Scientist: The target is the VRR-NUC domain-containing protein from Phascolarctobacterium faecium: MERTEKDVERYLCKRVKELGGKAYKFVSPGNAGVPDRVIIIPVQTDLGIGLTYFAEVKKPGELPRPLQKVVMRQMAHKGANVFTVATYEDVDDACEDMKKDRRDIEVAVRYAEKRGVL

The starting minibinder is: RRLSDEEAAFLRVSGYLLSALAARFGDVADRFFRIVSAARDEAEALDRAERFLRETFRRMGIRLR

Predicted starting complex, target first:
């Protein structure tokens, strides 16, 4: 059975939940081309900071449409973390990247405290 | 010299820490990246990033308990 966009999205939500995060449906009325999901990943520090990502979900073999690409590039330019997934492998790779981001922040905060930066 | 894993992690996320904690955008972030990217090597980049963030966070009263 071929995987659908819904299958990939469901898998993304599952894997994000396994990281302790949540993937909310993202809707911006009147703003076509925004990504499908906003993902929040907790970061265990005393600073009250966390990681936010926006994910565009496609079925295997599909790419974002031109408007979606423009919107996502604009969001990324403004500092948003934006990515596209179209397969379960893409989802797994994105989750590994998010885990690395979280670990880097947690390590860096401890280092910053040790060095008197924070 | 070669950076330790924690030094490399700090350097990699230094811009994120500036943005997330100092709530500054535009010219402050541009200045940070210009100063750090002008470094000759990673050890100098780390030193520049640490000094910039230390002064910025100190000025803004941002610190861990």
């Amino acid at each position: 059975m071929e995987r659908t966009e819904k299958d990939v999205e469901r898998y993304l939500c599952k894997r994000v939940k396994e990281l302790g995060g949540k993937a909310y449906k993202f809707v911006s009325p009147g703003n076509a081309g925004v990504p499908d999901r906003v993902i929040i990943i907790p970061v265990q520090t005393d600073l009250g900071i966390g990681l936010t990502y926006f994910a565009e979900v496609k079925k295997p073999g599909e790419l974002p449409r031109p408007l979606q690409k423009v919107v996502m590039r604009q969001m990324a330019h403004k500092g948003a973390n934006v990515f596209t997934v179209a397969t379960y492998e893409d989802v797994d790779d994105a989750c590994e990247d998010m885990k690395k981001d979280r670990r880097d922040i947690e390590v860096a905060v401890r280092y910053a405290e040790k060095r008197g930066v924070l | 010299r070669r950076l330790s894993d924690e030094e490399a992690a700090f350097l990699r996320v230094s811009g994120y820490l500036l943005s997330a904690l100092a709530a500054r955008f535009g010219d402050v972030a541009d200045r940070f990246f210009r100063i750090v990217s002008a470094a000759r090597d990673e050890a100098e980049a780390l030193d520049r990033a640490e000094r910039f963030l230390r002064e910025t966070f100190r000025r803004m009263g941002i610190r861990l308990r």

All structures and outcomes here are computed rather than measured, with binding predicted from how a model scores the interface.

What happens on changing the binder's phenylalanine 10 to leucine?

Colleague: The mutant is predicted to bind far worse. Phe10 lies against the target's Ala108, Tyr111, Ala112 and Val117, and with leucine the model finds no reliable placement for the binder. That patch may need a broad aromatic ring.

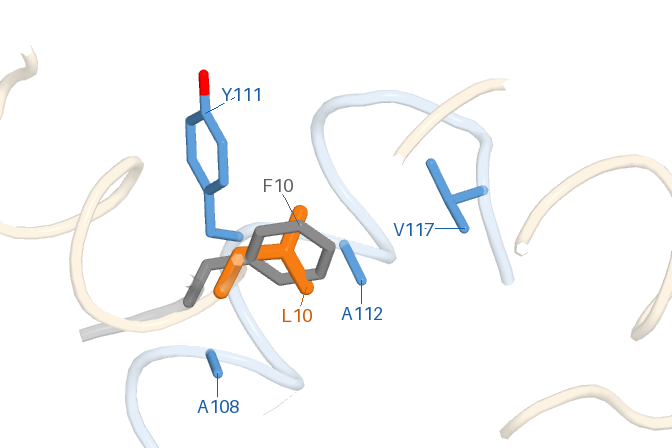
Phenylalanine 10 to leucine, with the old side chain gray, the new one orange, and target Ala108, Tyr111, Ala112 and Val117 blue. Here and below, any dashes link polar atoms that lie close in one sampled model; only those that persist from model to model count as bonds in the text.

Scientist: What about phenylalanine 10 to valine, with leucine 21 to methionine?

Colleague: That is far inferior to the start by the score. Valine is smaller still, and flexible methionine replaces a leucine touching target Leu47 and Leu118. The pose becomes uncertain, and either replacement could contribute.

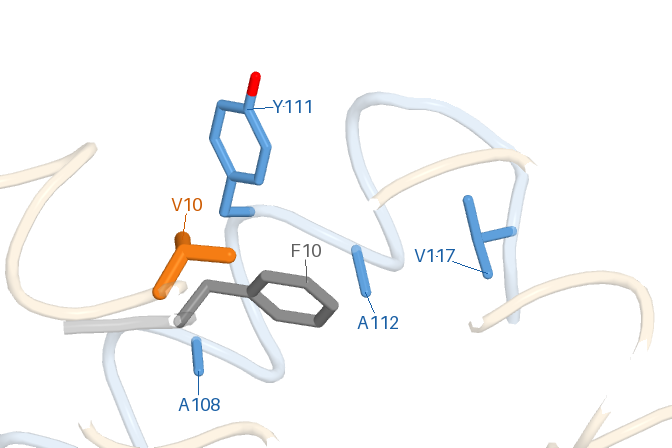
Phenylalanine 10 to valine, with target Ala108, Tyr111, Ala112 and Val117.

Scientist: And alanine 9 to methionine, with phenylalanine 57 to valine?

Colleague: The pair is predicted to diminish binding greatly. In the start, Ala9 meets target Asp104 and Val107, while Phe57, on the binder's third helix, covers target Val117 and Leu118. Losing that cover may hurt, but there is no dependable complex to inspect.

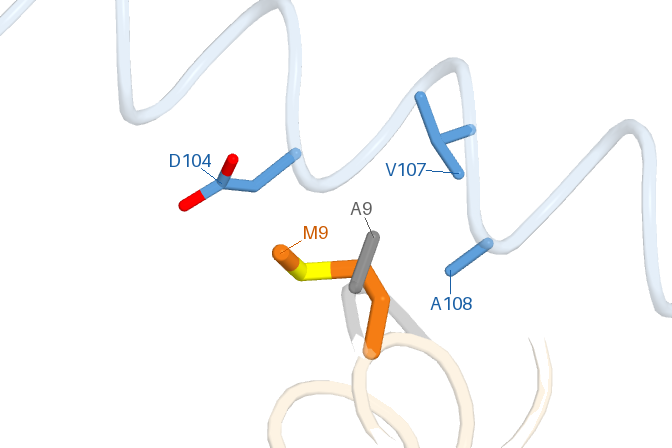
Alanine 9 to methionine, with target Asp104, Val107 and Ala108.

Scientist: How about tyrosine 16 to leucine and leucine 21 to glutamine?

Colleague: Together they are predicted to be strongly deleterious. Tyr16 touches target Ile105 and hydrogen-bonds to the backbone of target Gly50. Leucine's side chain cannot make that bond, and glutamine brings a polar amide to a greasy patch. Either might explain the unsettled pose.

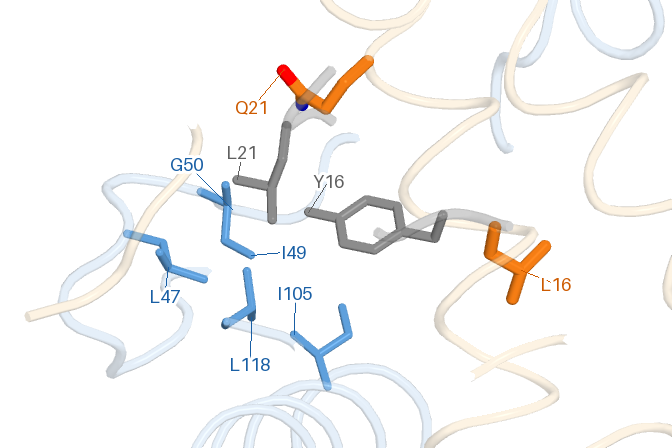
Tyrosine 16 to leucine and leucine 21 to glutamine, laid onto the earlier pose, with target Leu47, Ile49, Gly50, Ile105 and Leu118.

Scientist: What of methionine 60 to glutamate, with arginine 63 to serine?

Colleague: This mutant is predicted to bind better and becomes the reference, the design that carries forward. Binder position 60 has no persistent target contact and position 63 only grazes target Leu118, before and after. Binder Arg65 gains a hydrogen bond to the backbone of target Glu113, but the replaced residues' own contacts don't explain the gain.

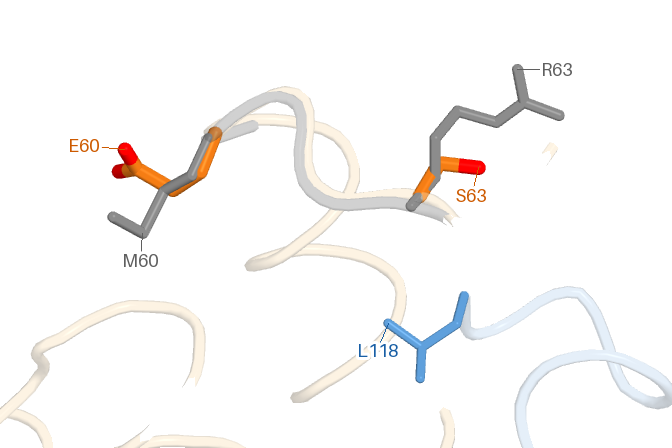
Methionine 60 to glutamate and arginine 63 to serine, with target Leu118.

Scientist: From there, what about phenylalanine 10 to lysine, with tyrosine 16 to asparagine?

Colleague: Binding is predicted to be far worse. In the reference, Phe10 rests on target Ala108, Tyr111 and Ala112, and Tyr16 on target Ile49 and Ile105. Charged and polar side chains probably suit these surfaces poorly, and no credible pose remains.

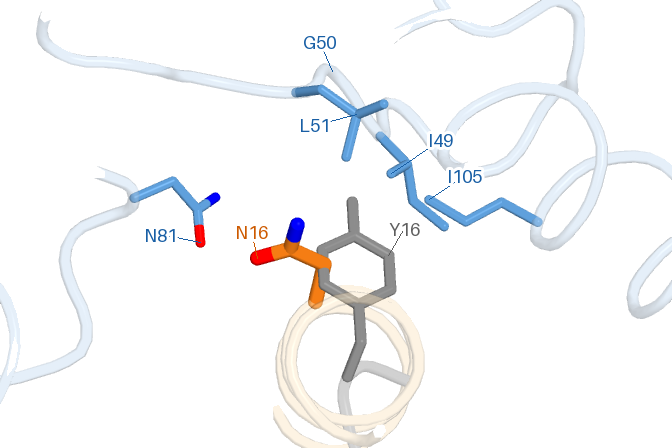
Tyrosine 16 to asparagine, with target Ile49, Gly50, Leu51, Asn81 and Ile105.

Scientist: How do alanine 9 to isoleucine and glutamate 50 to aspartate fare?

Colleague: The combination is predicted to be neutral, so the reference stays. Ile9 keeps alanine's partners. The shorter Asp50 retains the salt bridge to target Arg115, but loses the hydrogen bond to target Tyr111 and the packing against it and Val117. Opposing effects could be cancelling.

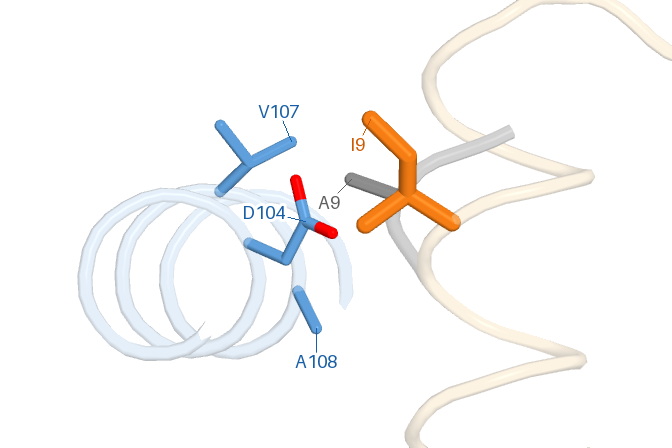
Alanine 9 to isoleucine, with target Asp104, Val107 and Ala108.

Scientist: And alanine 20 to glutamine?

Colleague: It is about level with the reference by the score and isn't kept. Either residue merely brushes target Ile49, which suggests a peripheral position. Binder Arg65 loses its hydrogen bond without evident cost, so that bond probably matters little.

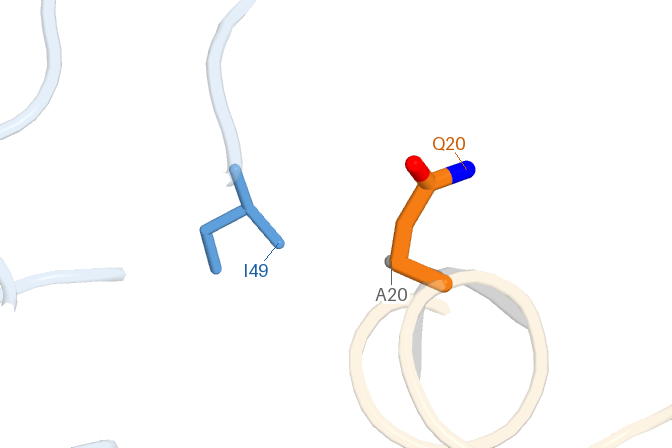
Alanine 20 to glutamine, with target Ile49.

Scientist: What about glutamate 6 to alanine, with glutamate 50 to aspartate?

Colleague: That is predicted to be strongly deleterious. Glu6 leans on target Tyr111 and pairs with target Lys114. Binder Asp50 is tolerated alongside Ile9, so trimming both glutamates around target Tyr111 may be what leaves the pose uncertain.

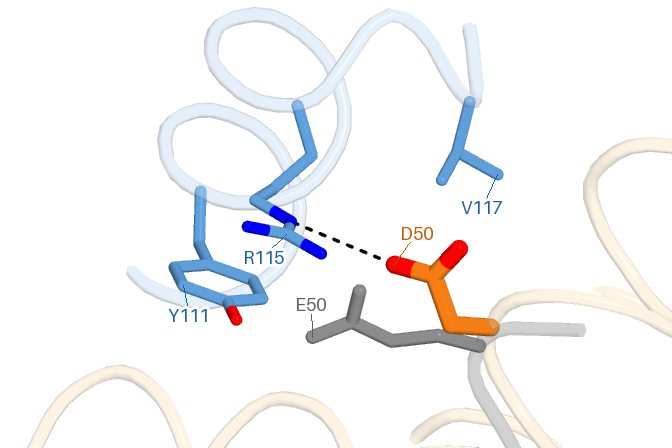
Glutamate 50 to aspartate, with target Tyr111, Arg115 and Val117.

Scientist: What does phenylalanine 57 to tyrosine do?

Colleague: It is predicted to diminish binding sharply. The ring against target Val117 and Leu118 gains only a hydroxyl, yet no trustworthy pose emerges. Perhaps that group is crowded or buried without a partner.

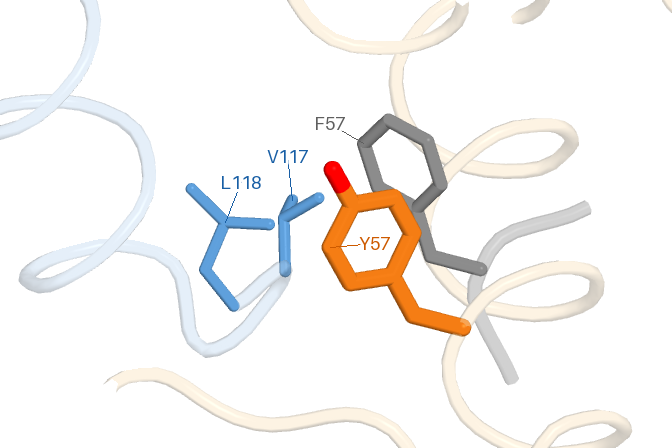
Phenylalanine 57 to tyrosine, with target Val117 and Leu118.

Scientist: And alanine 9 to isoleucine, with valine 13 to leucine?

Colleague: These are predicted to boost binding, and both enter the reference. Leu13 keeps target Asp104 and Ile105 and also reaches Ala108, while Ile9 keeps alanine's partners. Binder Leu17, Leu21 and Glu50 gain contacts too. Fuller packing is a plausible reason, though neither replacement is isolated.

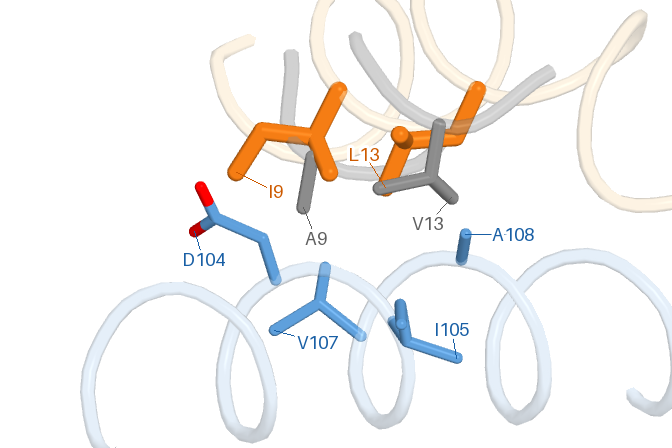
Alanine 9 to isoleucine and valine 13 to leucine, with target Asp104, Ile105, Val107 and Ala108.

Scientist: How about glutamate 6 to isoleucine and isoleucine 9 to alanine?

Colleague: By the score, that is far inferior. It removes the charge that pairs with target Lys114 and shrinks the side chain against target Asp104 and Val107. Either replacement could account for the unreliable placement.

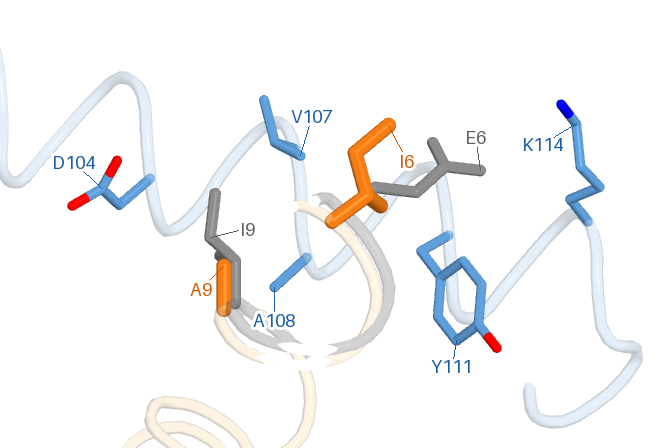
Glutamate 6 to isoleucine and isoleucine 9 to alanine, with target Asp104, Val107, Ala108, Tyr111 and Lys114.

Scientist: What about tyrosine 16 to phenylalanine?

Colleague: It is superior by the score and becomes the reference. Both rings contact target Ile49 and Ile105. Tyrosine's earlier bond to target Gly50 is already absent, so shedding an unpaired hydroxyl may make the ring easier to bury.

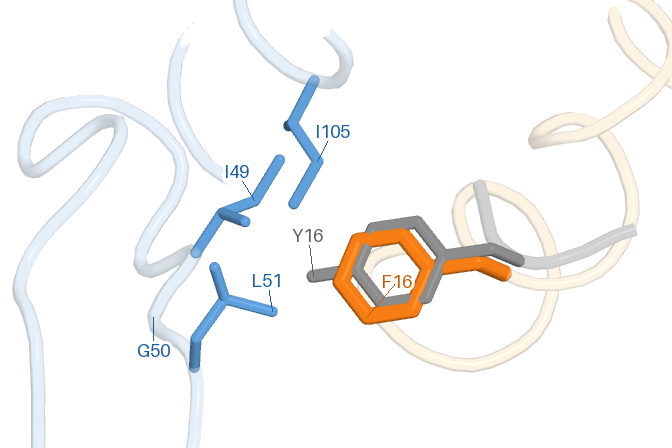
Tyrosine 16 to phenylalanine, with target Ile49, Gly50, Leu51 and Ile105.

Scientist: And leucine 13 to arginine?

Colleague: This one is predicted to bind worse. Arginine forms salt bridges with target Asp101 and Asp104 but gives up Ala108. The bridges apparently don't repay the lost packing and the cost of partly burying a charge.

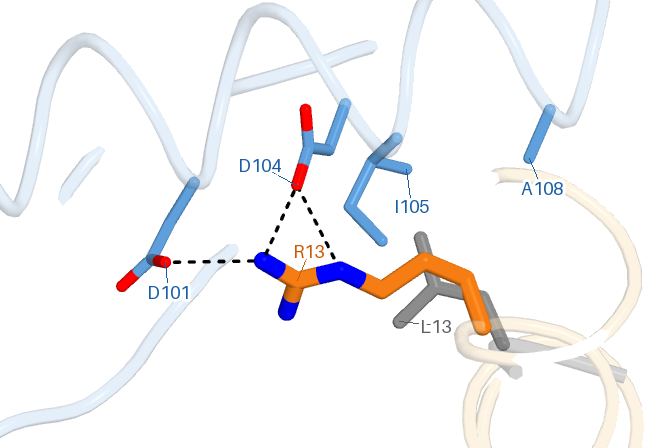
Leucine 13 to arginine, with target Asp101, Asp104, Ile105 and Ala108.

Scientist: What of arginine 12 to glutamine, with leucine 53 to tyrosine?

Colleague: They are predicted to diminish binding greatly. Gln12 loses the salt bridge to target Asp104. Tyr53 touches target Leu118 as well as Val117, while binder Phe57 loses Val117, suggesting crowding. The effects can't be separated.

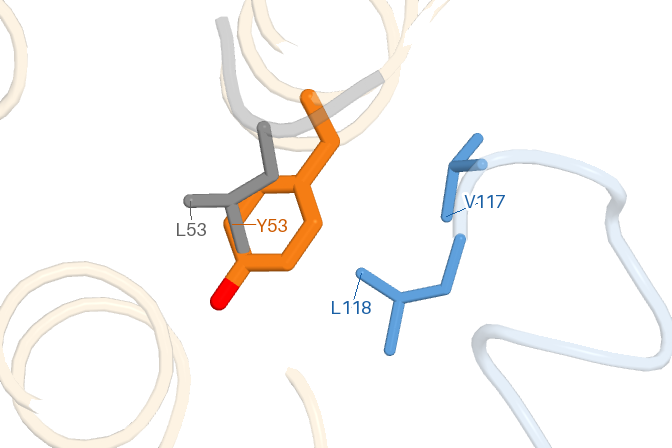
Leucine 53 to tyrosine, with target Val117 and Leu118.

Scientist: How about glutamate 6 to serine and leucine 64 to alanine?

Colleague: The prediction is neutral, and neither is kept. Ser6 loses the bridge to target Lys114, and Ala64 lets go of target Leu47 while keeping Glu113 and Leu118. That bridge therefore seems dispensable here, and is unlikely by itself to explain the earlier position 6 mutants.

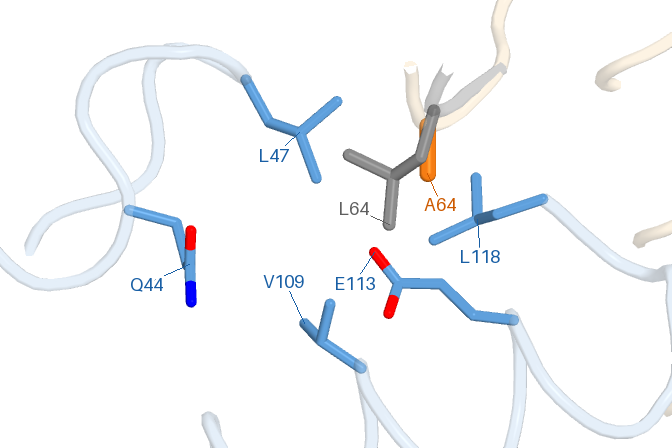
Leucine 64 to alanine, with target Gln44, Leu47, Val109, Glu113 and Leu118.

Scientist: And leucine 13 to arginine, with isoleucine 62 to tyrosine?

Colleague: The mutant is predicted to bind far worse. Arg13 again trades target Ala108 for salt bridges, now also approaching the positive target Lys100. Tyr62 only skims target Leu47 and Leu118, so its contacts don't explain the steeper drop.

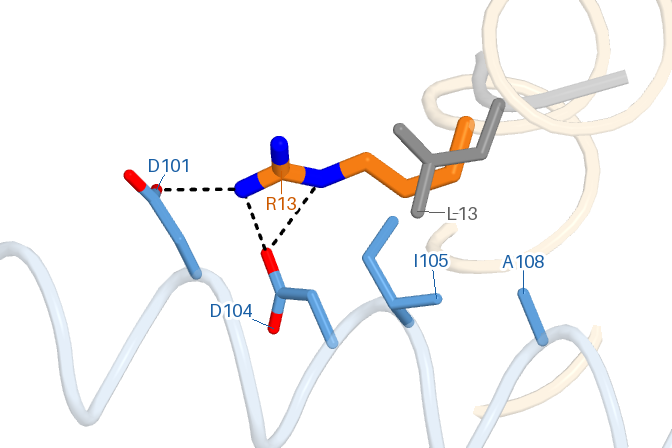
Leucine 13 to arginine, with target Asp101, Asp104, Ile105 and Ala108.

Scientist: Which design is best overall?

Colleague: The one carrying Ile9, Leu13, Phe16, Glu60 and Ser63, predicted to bind far better than the start: RRLSDEEAIFLRLSGFLLSALAARFGDVADRFFRIVSAARDEAEALDRAERFLRETFRREGISLR

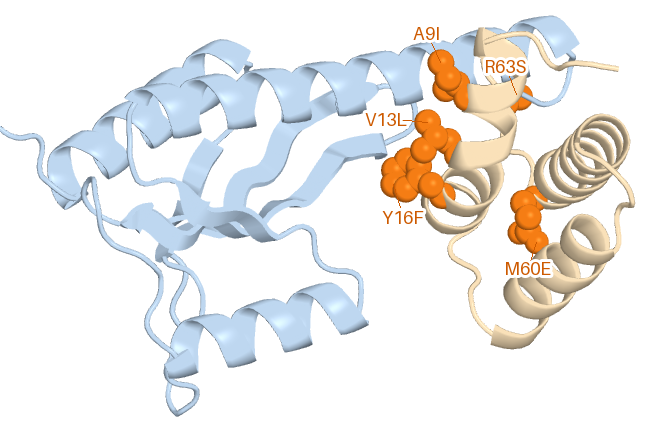
The final complex, with the target pale blue, the binder pale orange, and side chains that differ from the start as orange spheres.

Scientist: So what does this target want from a binder?

Colleague: The predictions favor a hydrophobic face on the binder's first helix: Ile9 and Leu13 against the target helix around Asp104 to Ala108, Phe10 beside target Tyr111, Phe16 on target Ile49 and Ile105, and Leu21 near target Leu47. On the third helix, they favor Phe57 over target Val117 and Leu118. The best design also keeps Arg12 opposite target Asp104 and an acid at 50 opposite target Arg115, while binder positions 6, 20 and 64 tolerate some change. The predictions argue against a smaller side chain at 10, arginine at 13, and ring hydroxyls at 16 and especially 57.